Side-chain swaps in a minibinder against a LysR substrate-binding domain

The starting design is a 77-residue minibinder that lays its strands, loops and single helix against a LysR substrate-binding domain-containing protein from Gammaproteobacteria. All structures and binding effects described here come from computation, and none has been measured in a laboratory.

Target sequence: MSSIHPSRNELARKLEEVPLGLFAAPDYIERMGMPSSLAELKTHRCILFLIPSTGRALPWQLCEGGVDVDWMPEAALEVTDDPLGVVSLAESGLGICQAYDFIVAERIARGTLVEIMPETARAPARFFADLCPP

Starting binder sequence: SSKLEFLGPEKVENEDENIPTLEIPVRLGGEEIILTFTYDKDTKELEVTAKFPDDEEPVAFKLSEENQYQIMQFLPR

Predicted structure:
Amino acid sequence: MSSIHPSRNELARKLEEVPLGLFAAPDYIERMGMPSSLAELKTHRCILFLIPSTGRALPWQLCEGGVDVDWMPEAALEVTDDPLGVVSLAESGLGICQAYDFIVAERIARGTLVEIMPETARAPARFFADLCPP
Amino acid sequence: SSKLEFLGPEKVENEDENIPTLEIPVRLGGEEIILTFTYDKDTKELEVTAKFPDDEEPVAFKLSEENQYQIMQFLPR
Repeated sequence: MSSIHPSRNELARKLEEVPLGLFAAPDYIERMGMPSSLAELKTHRCILFLIPSTGRALPWQLCEGGVDVDWMPEAALEVTDDPLGVVSLAESGLGICQAYDFIVAERIARGTLVEIMPETARAPARFFADLCPP
Repeated sequence: SSKLEFLGPEKVENEDENIPTLEIPVRLGGEEIILTFTYDKDTKELEVTAKFPDDEEPVAFKLSEENQYQIMQFLPR
């Protein structure tokens, strides 16, 4: 008999609703200041992941004033071969990373990362049929 | 609908360096579920499974392509 978990679809949907936040080390913030707008964020050192199959940088999916935006910084560190590299570089004080809360929870708890601009957090984009009827 | 809670701590497995694995305990609808994310570096495919407490076997499911890319950032190497 197959699994009787109709909640499998609910689990997948809930996972796709988990917001991504922005995080940096406290000493990065002491040196560079706390950004308070997306315009200010553009001048910070942002740590981006390069998608292995395409070589493209993965844009940060943010919310500004209730509007979903795909956002790219002016200056970036790009990571290709170390999947926790964005978090590790941020924890080392080199810049700002985007991550799920559950990835960084222990780091938040021990104070090696802090959340910045929490109002910009949003879930990653889903495919069109789930979000925007014509 | 029920809230997804992350129970932590996550567990990292890299017995095979080409297939990094991340396990995260969560709760949904009162059930404690073990999520497992497995990335095969050669095929560049992410597998996501959930182990429900009453089942012997985990069940696989798919996330959107964009969410898969987001999760790949965080798998151990």

The binder's Leu4, Leu35, Phe61 and Leu63 gather around Leu15 in an early helix of the target, while the binder's Phe6 and Ile24 rest on target Phe102. The binder's helix covers a broad, mostly nonpolar surface that includes target Phe49, Leu58, Val86 and Tyr100. Each round alters the running best, initially this design, and is judged against it. Below, residues belong to the binder unless assigned to the target.

The first round combines p.Ala60Pro, p.Asn67Val and p.Gln70Gly, and is likely a wash for binding. Valine at helix position 67 still touches target Glu16 but cannot keep asparagine's hydrogen bond to target Tyr100. Gly70 gives up packing on target Leu20, Leu58 and Pro124, and loop position 60 only grazes the target with either residue. The contacts do not explain why these losses cost so little. The starting design stays.

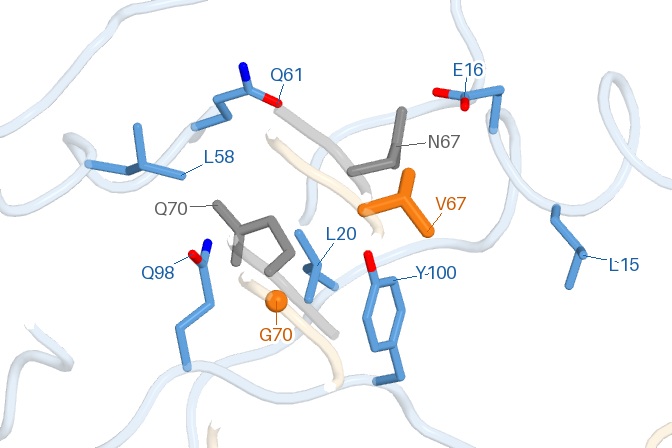
The p.Gln70Gly and p.Asn67Val sites near target Glu16, Leu58 and Tyr100, with old side chains in gray, new ones in orange and target residues in blue. Each close-up shows one of several predicted models, with close polar atoms joined by dashes; a bond that most other predictions lack is treated as absent in the text.

Next, one change is made to the helix: p.Glu66Asp. The predicted outcome for binding is essentially no change. Both acids merely brush target Gln61, so shortening the side chain probably has little to disturb. The swap is not kept.

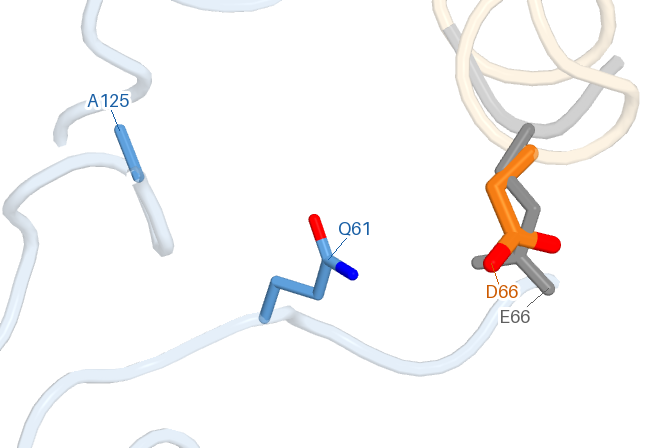
The p.Glu66Asp site beside target Gln61 and Ala125.

The p.Pro76Arg variant is predicted to associate with the target more readily than the running best. Proline in this terminal loop hardly reaches target Pro83, whereas arginine donates a hydrogen bond to the backbone of target Asp82. Elsewhere, Glu10 gains a salt bridge with target Arg107. A long, flexible donor plausibly suits this polar edge, and the variant becomes the running best.

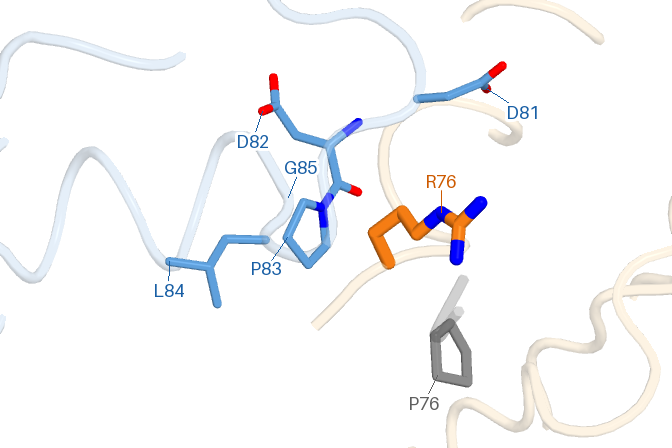
The p.Pro76Arg site beside the target stretch from Asp81 to Gly85.

In the third strand, p.Glu31Leu is likely a large setback. Glutamate makes only glancing contact with target His5 and Ser7, and the leucine variant cannot be placed on the target with confidence. Such sparse contacts do not account for the size of the effect. The swap is dropped.

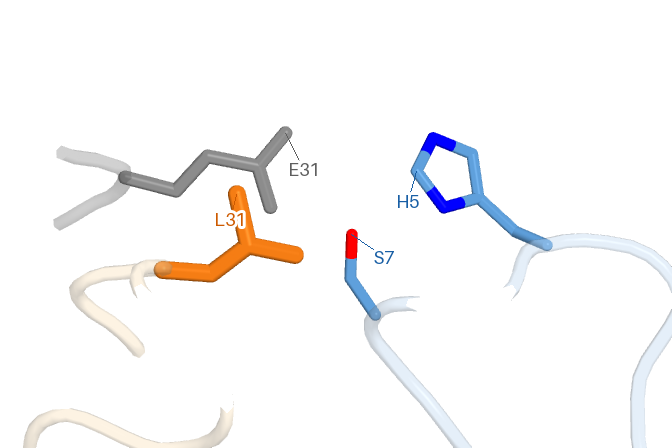
The p.Glu31Leu variant laid onto the earlier pose, near target His5 and Ser7.

A loop is then changed by p.Val59Gly. The computed outcome for binding is a steep decline. Valine packs against target Arg8, while the glycine variant has no reliable bound arrangement. Lost packing or a looser loop could be responsible in this particular background. Val59 stays.

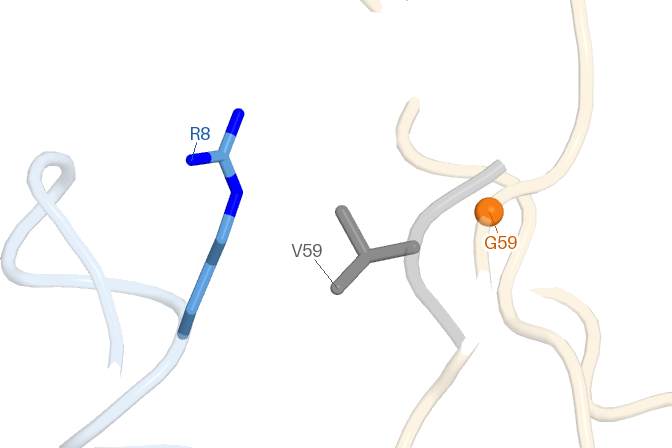
The p.Val59Gly variant laid onto the earlier pose, beside target Arg8.

With p.Ser2Leu, the binder is expected to associate far less readily than the running best. Ser2 hydrogen-bonds to target Glu10 and Lys14 through its backbone, and to Glu10 through its side chain too. Leucine lacks that hydroxyl, but with no trustworthy model of the complex the cause remains uncertain. The variant is set aside.

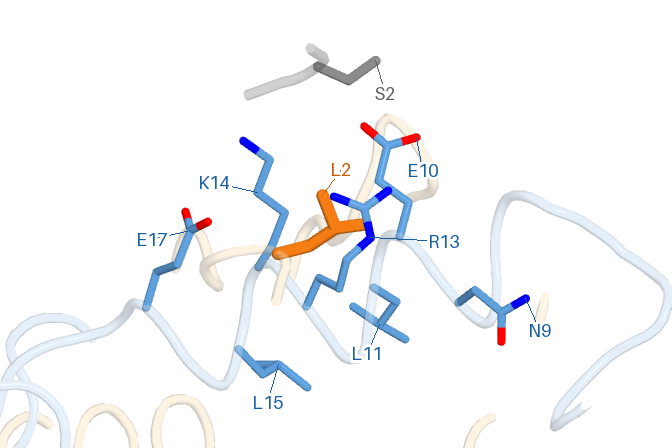
The p.Ser2Leu variant laid onto the earlier pose, near target Glu10 and Lys14.

Together, p.Leu35Ala, p.Tyr69Ile and p.Gln73Met are likely a severe setback. Beforehand, strand residue Leu35 packs on target Leu15, Tyr69 on target Ile51 and Leu58, and Gln73 on target Phe49 and Val86. Afterwards, no dependable pose emerges. Shrinking the side chains at 35 and 69 may leave nonpolar surface uncovered, although no one swap can be blamed. None is kept.

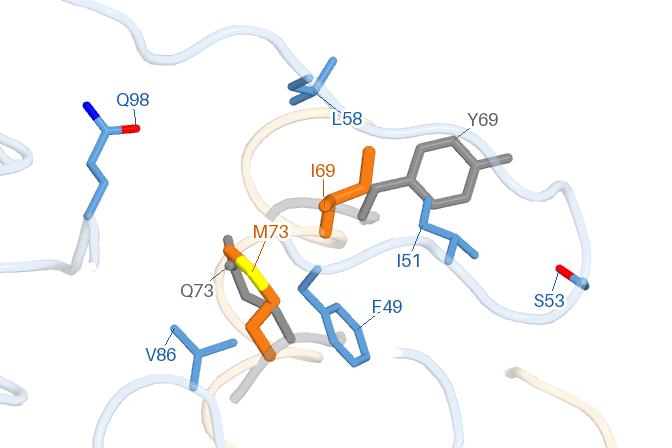
The p.Gln73Met and p.Tyr69Ile sites among target Phe49, Ile51, Leu58 and Val86.

The following round makes three changes: p.Ser2Leu, p.Ala60Pro and p.Gln70Tyr. The predicted outcome for binding is a decline. Leu2 packs on target Glu10 and retains the backbone bond to target Lys14, and Pro60 newly meets target Cys132. Tyr70 exchanges packing on target Leu20 for target Leu58 and Phe127. Elsewhere, Arg76 loses its hydrogen bond and Met72 leaves target Pro52, which may outweigh the new contacts. The running best stands.

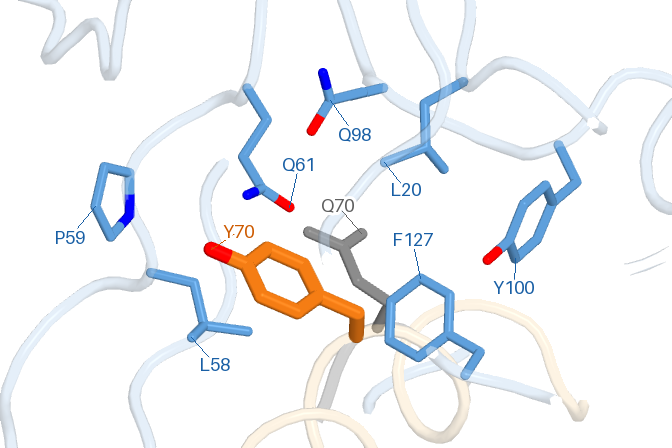
The p.Gln70Tyr site with target Leu20, Leu58, Gln61 and Phe127.

The p.Ser64Pro variant is modelled as associating less readily than the running best. In the model used for this comparison, Ser64, just ahead of the helix, hydrogen-bonds to the backbone of target Arg126 and Phe127. Proline instead packs on target Phe127 and Ala129. It has neither a hydroxyl nor a backbone NH, and losing those donors plausibly explains the result. Serine is retained.

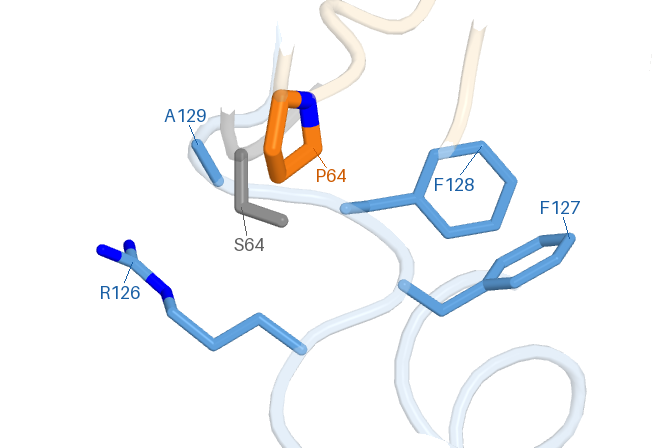
The p.Ser64Pro site against the target stretch from Arg126 to Ala129.

The combination of p.Val48Tyr, p.Asp55Trp and p.Tyr69Ile is likely a major setback. Strand residue Val48 had packed on target Phe128, loop residue Asp55 had formed a salt bridge with target Arg8, and Tyr69 had covered target Ile51 and Leu58. The variant finds no convincing placement. Tryptophan cannot supply the charge pairing, and isoleucine at 69 now features in two failures, but neither effect is isolated. All three are discarded.

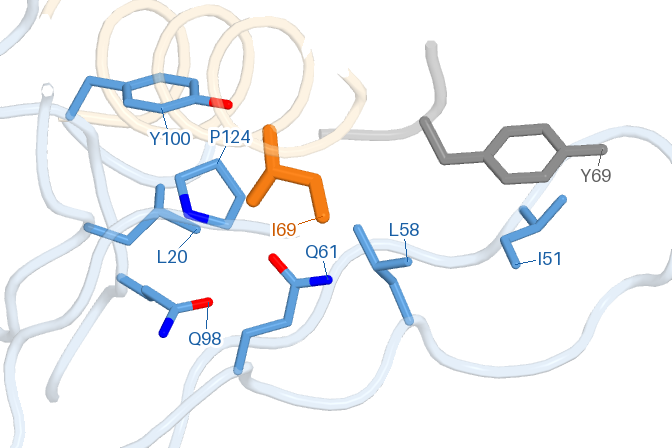
The p.Tyr69Ile site, with the variant laid onto the earlier pose, near target Ile51 and Leu58.

A single change is made in the opening loop: p.Phe6Leu. The computed outcome for binding is a sharp decline. Phenylalanine spans target Val18 and Phe102, whereas leucine keeps Phe102, loses Val18 and touches target Phe127. The Glu10 salt bridge and the Arg76 hydrogen bond also disappear. A broad aromatic ring seems to fill this site in a way that a smaller, branched side chain cannot. Phe6 stays.

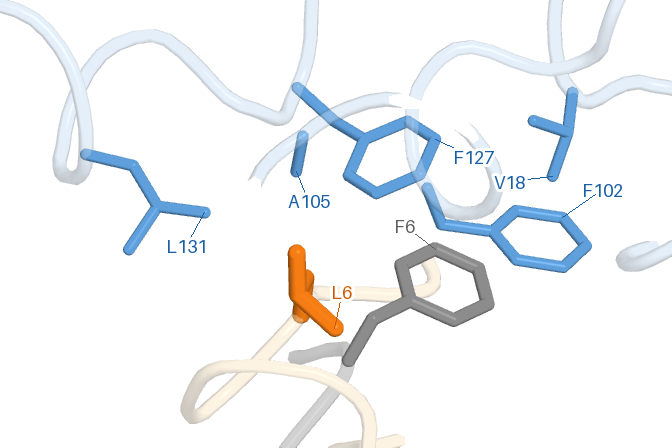
The p.Phe6Leu site among target Val18, Phe102 and Phe127.

A variant carrying p.Ser2Leu, p.Lys44Leu and p.Asn67Thr is predicted to associate more readily than the running best. Leu2 again packs on target Glu10 and keeps its backbone bond to target Lys14. Leu44, in the fourth strand, settles against target Ser53, which lysine had only skimmed. Thr67 trades hydrogen bonds to target Tyr100, Ala125 and Arg126 for packing on target Glu16. The gain cannot be apportioned, but given the earlier results with Leu2, its effect appears to depend on its partners. All three swaps are carried forward.

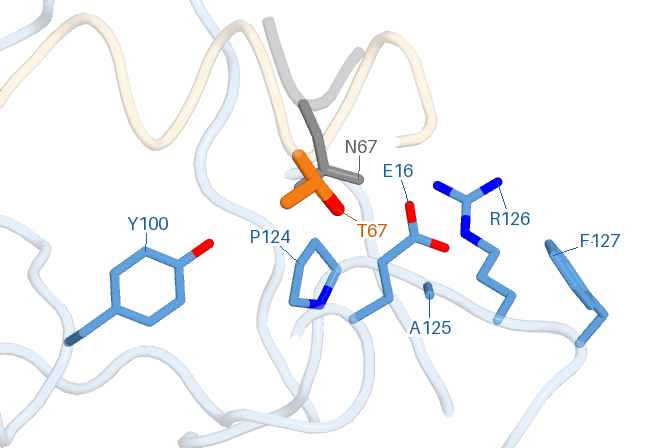
The p.Asn67Thr site with target Glu16, Tyr100 and Pro124 to Phe127.

The set p.Glu10Lys, p.Leu44His and p.Gln73Glu is likely a large setback. Lys10 loses glutamate's faint contact near target Arg107, and His44 meets target Pro52 instead of Ser53. Position 73 moves from target Phe49 and Leu58 to target Leu84, Val87 and Ile103 as the binder shifts. An acid among nonpolar side chains is probably costly, and lysine may be repelled by the arginine, though the effects cannot be separated. The set is rejected.

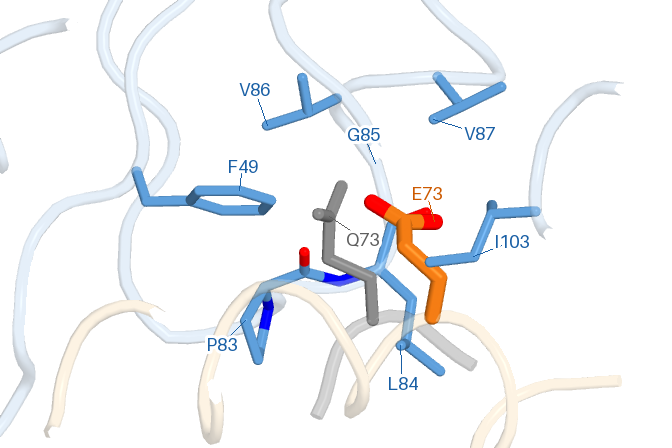
The p.Gln73Glu site, with the old binder laid onto the new pose, near target Phe49, Leu84, Val87 and Ile103.

Three changes come next: p.Val59Gly, p.Gln70Tyr and p.Phe74Gly. The predicted outcome for binding is an improvement. Gly59 replaces packing on target Arg8 with a backbone hydrogen bond to it. Tyr70 keeps target Leu20 and Tyr100, adds target Leu58 and Pro124, and hydrogen-bonds to the backbone of target Pro59. Gly74 surrenders phenylalanine's extensive packing, including that on target Val87 and Ile103, but its backbone bonds to target Arg107. Meanwhile, Leu22 reaches target Ile103 and Phe37 reaches target Phe102.

Removing the ring at 74 may let these strand residues close in. Because Gly59 and Tyr70 each appeared in an unfavorable variant earlier, the credit belongs to the combination, which becomes the running best.

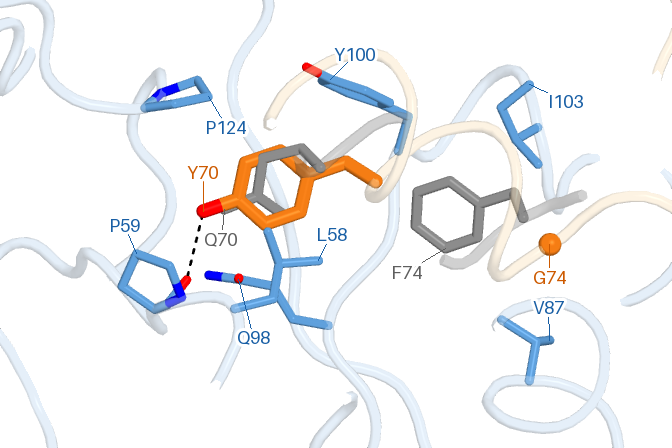
The p.Gln70Tyr and p.Phe74Gly sites with target Leu58, Pro59, Val87, Tyr100 and Ile103.

With p.Tyr70Gln, p.Gly74Phe and p.Arg76Leu, the binder is expected to associate less readily than the running best. Gln70 keeps similar packing but bonds to target Gln61 rather than Pro59. Phe74 returns to its nonpolar patch, the pose moves, and Leu22 loses target Ile103. Arg76, which by now forms a salt bridge with target Glu106, gives way to a leucine on target Phe49 and Pro52. This fits the idea that bulk at 74 holds the strands away, although the lost salt bridge could matter as much. None of these swaps is adopted.

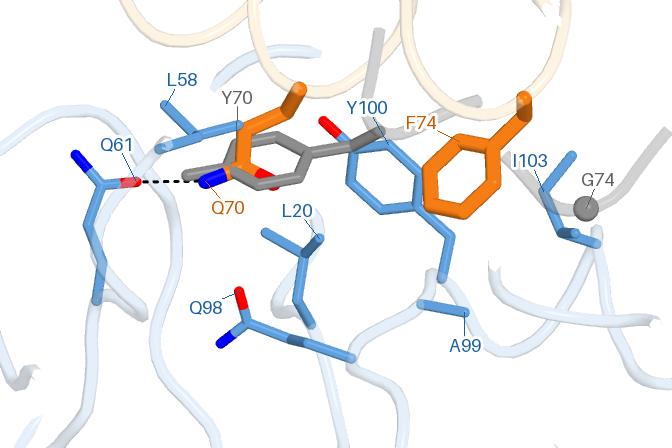
The p.Tyr70Gln and p.Gly74Phe sites among target Leu58, Gln61, Tyr100 and Ile103.

Restoring the original strand residue with p.Leu44Lys is likely a wash. Leucine now lies at the fringe of target Asp81, and lysine packs against that residue without forming a salt bridge. The position seems to matter little in this pose, and Leu44 remains.

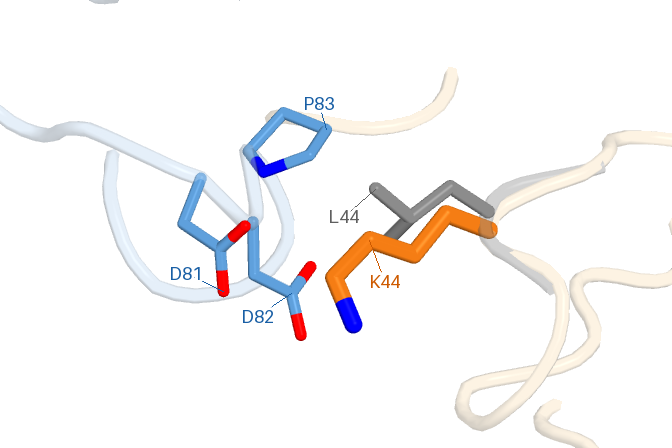
The p.Leu44Lys site beside target Asp81, Asp82 and Pro83.

The binder then receives p.Pro9Val, p.Ala60Pro and p.Gln73Met. The computed outcome for binding is a decline. Val9, in a loop, gains only a light touch on target Phe102, and position 60 remains marginal. Met73 adds packing on target Phe49 and Pro83 but loses glutamine's hydrogen bond to the backbone of target Gln98. Leu22 and Phe37 also leave target Ile103. These losses may outweigh the added packing, though no swap is tested alone, and the variant is not kept.

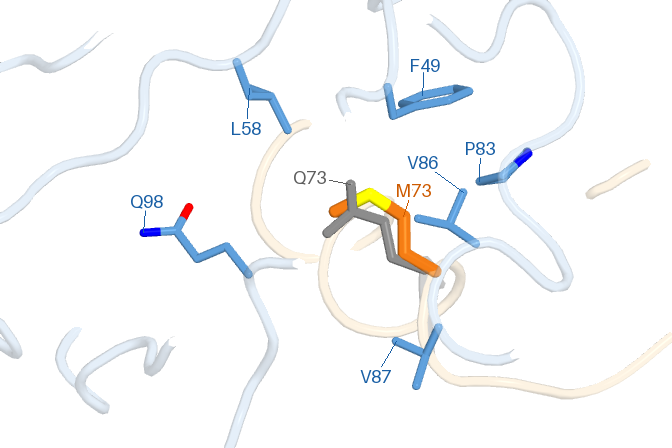
The p.Gln73Met site with target Phe49, Pro83, Val86 and Gln98.

The best design overall therefore carries p.Ser2Leu, p.Lys44Leu, p.Val59Gly, p.Asn67Thr, p.Gln70Tyr, p.Phe74Gly and p.Pro76Arg. It is predicted to bind far better than the starting design, with a confidently modelled interface.

Final binder sequence: SLKLEFLGPEKVENEDENIPTLEIPVRLGGEEIILTFTYDKDTLELEVTAKFPDDEEPGAFKLSEETQYYIMQGLRR

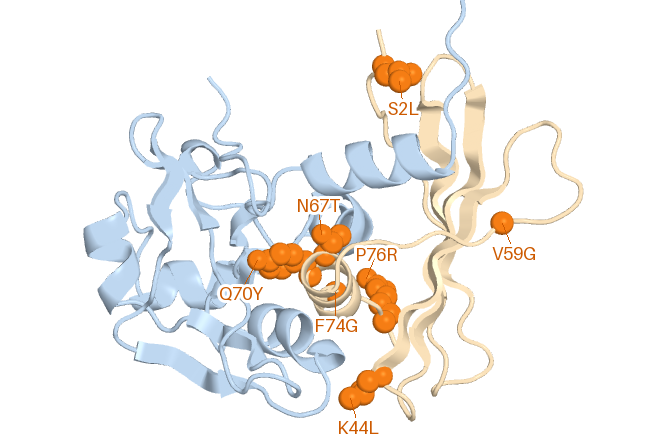
The whole final complex, with the target in pale blue, the binder in pale orange and side chains that differ from the start as orange spheres.

The predictions favor a binder that covers the target's nonpolar surfaces and hydrogen-bonds along their edges. Leu4, Leu35, Phe61 and Leu63 enclose target Leu15, while Phe6, Leu22, Ile24 and Phe37 cover the patch at target Phe102 and Ile103. Of these, only Phe6 is tested alone, and its ring is strongly preferred to leucine. In the helix, the favored arrangement has tyrosines at 69 and 70 over target Leu58 and a neutral, hydrogen-bonding glutamine at 73. Tyr70 succeeds in company with glycines at 59 and 74, whose backbones meet target Arg8 and Arg107.

At the edges, the models favor serine at 64 near target Glu16, an acid at 55 opposite target Arg8, and arginine at 76 within reach of target Glu106. Positions 44 and 66 tolerate the alternatives tested singly. They disfavor leucine at 6 or 31 and proline at 64, and, on weaker evidence from grouped swaps, isoleucine at 69 and methionine or glutamate at 73. Leu2 and Gly59 are best used only with their accompanying swaps, since each is predicted to be very damaging when introduced alone into an earlier design.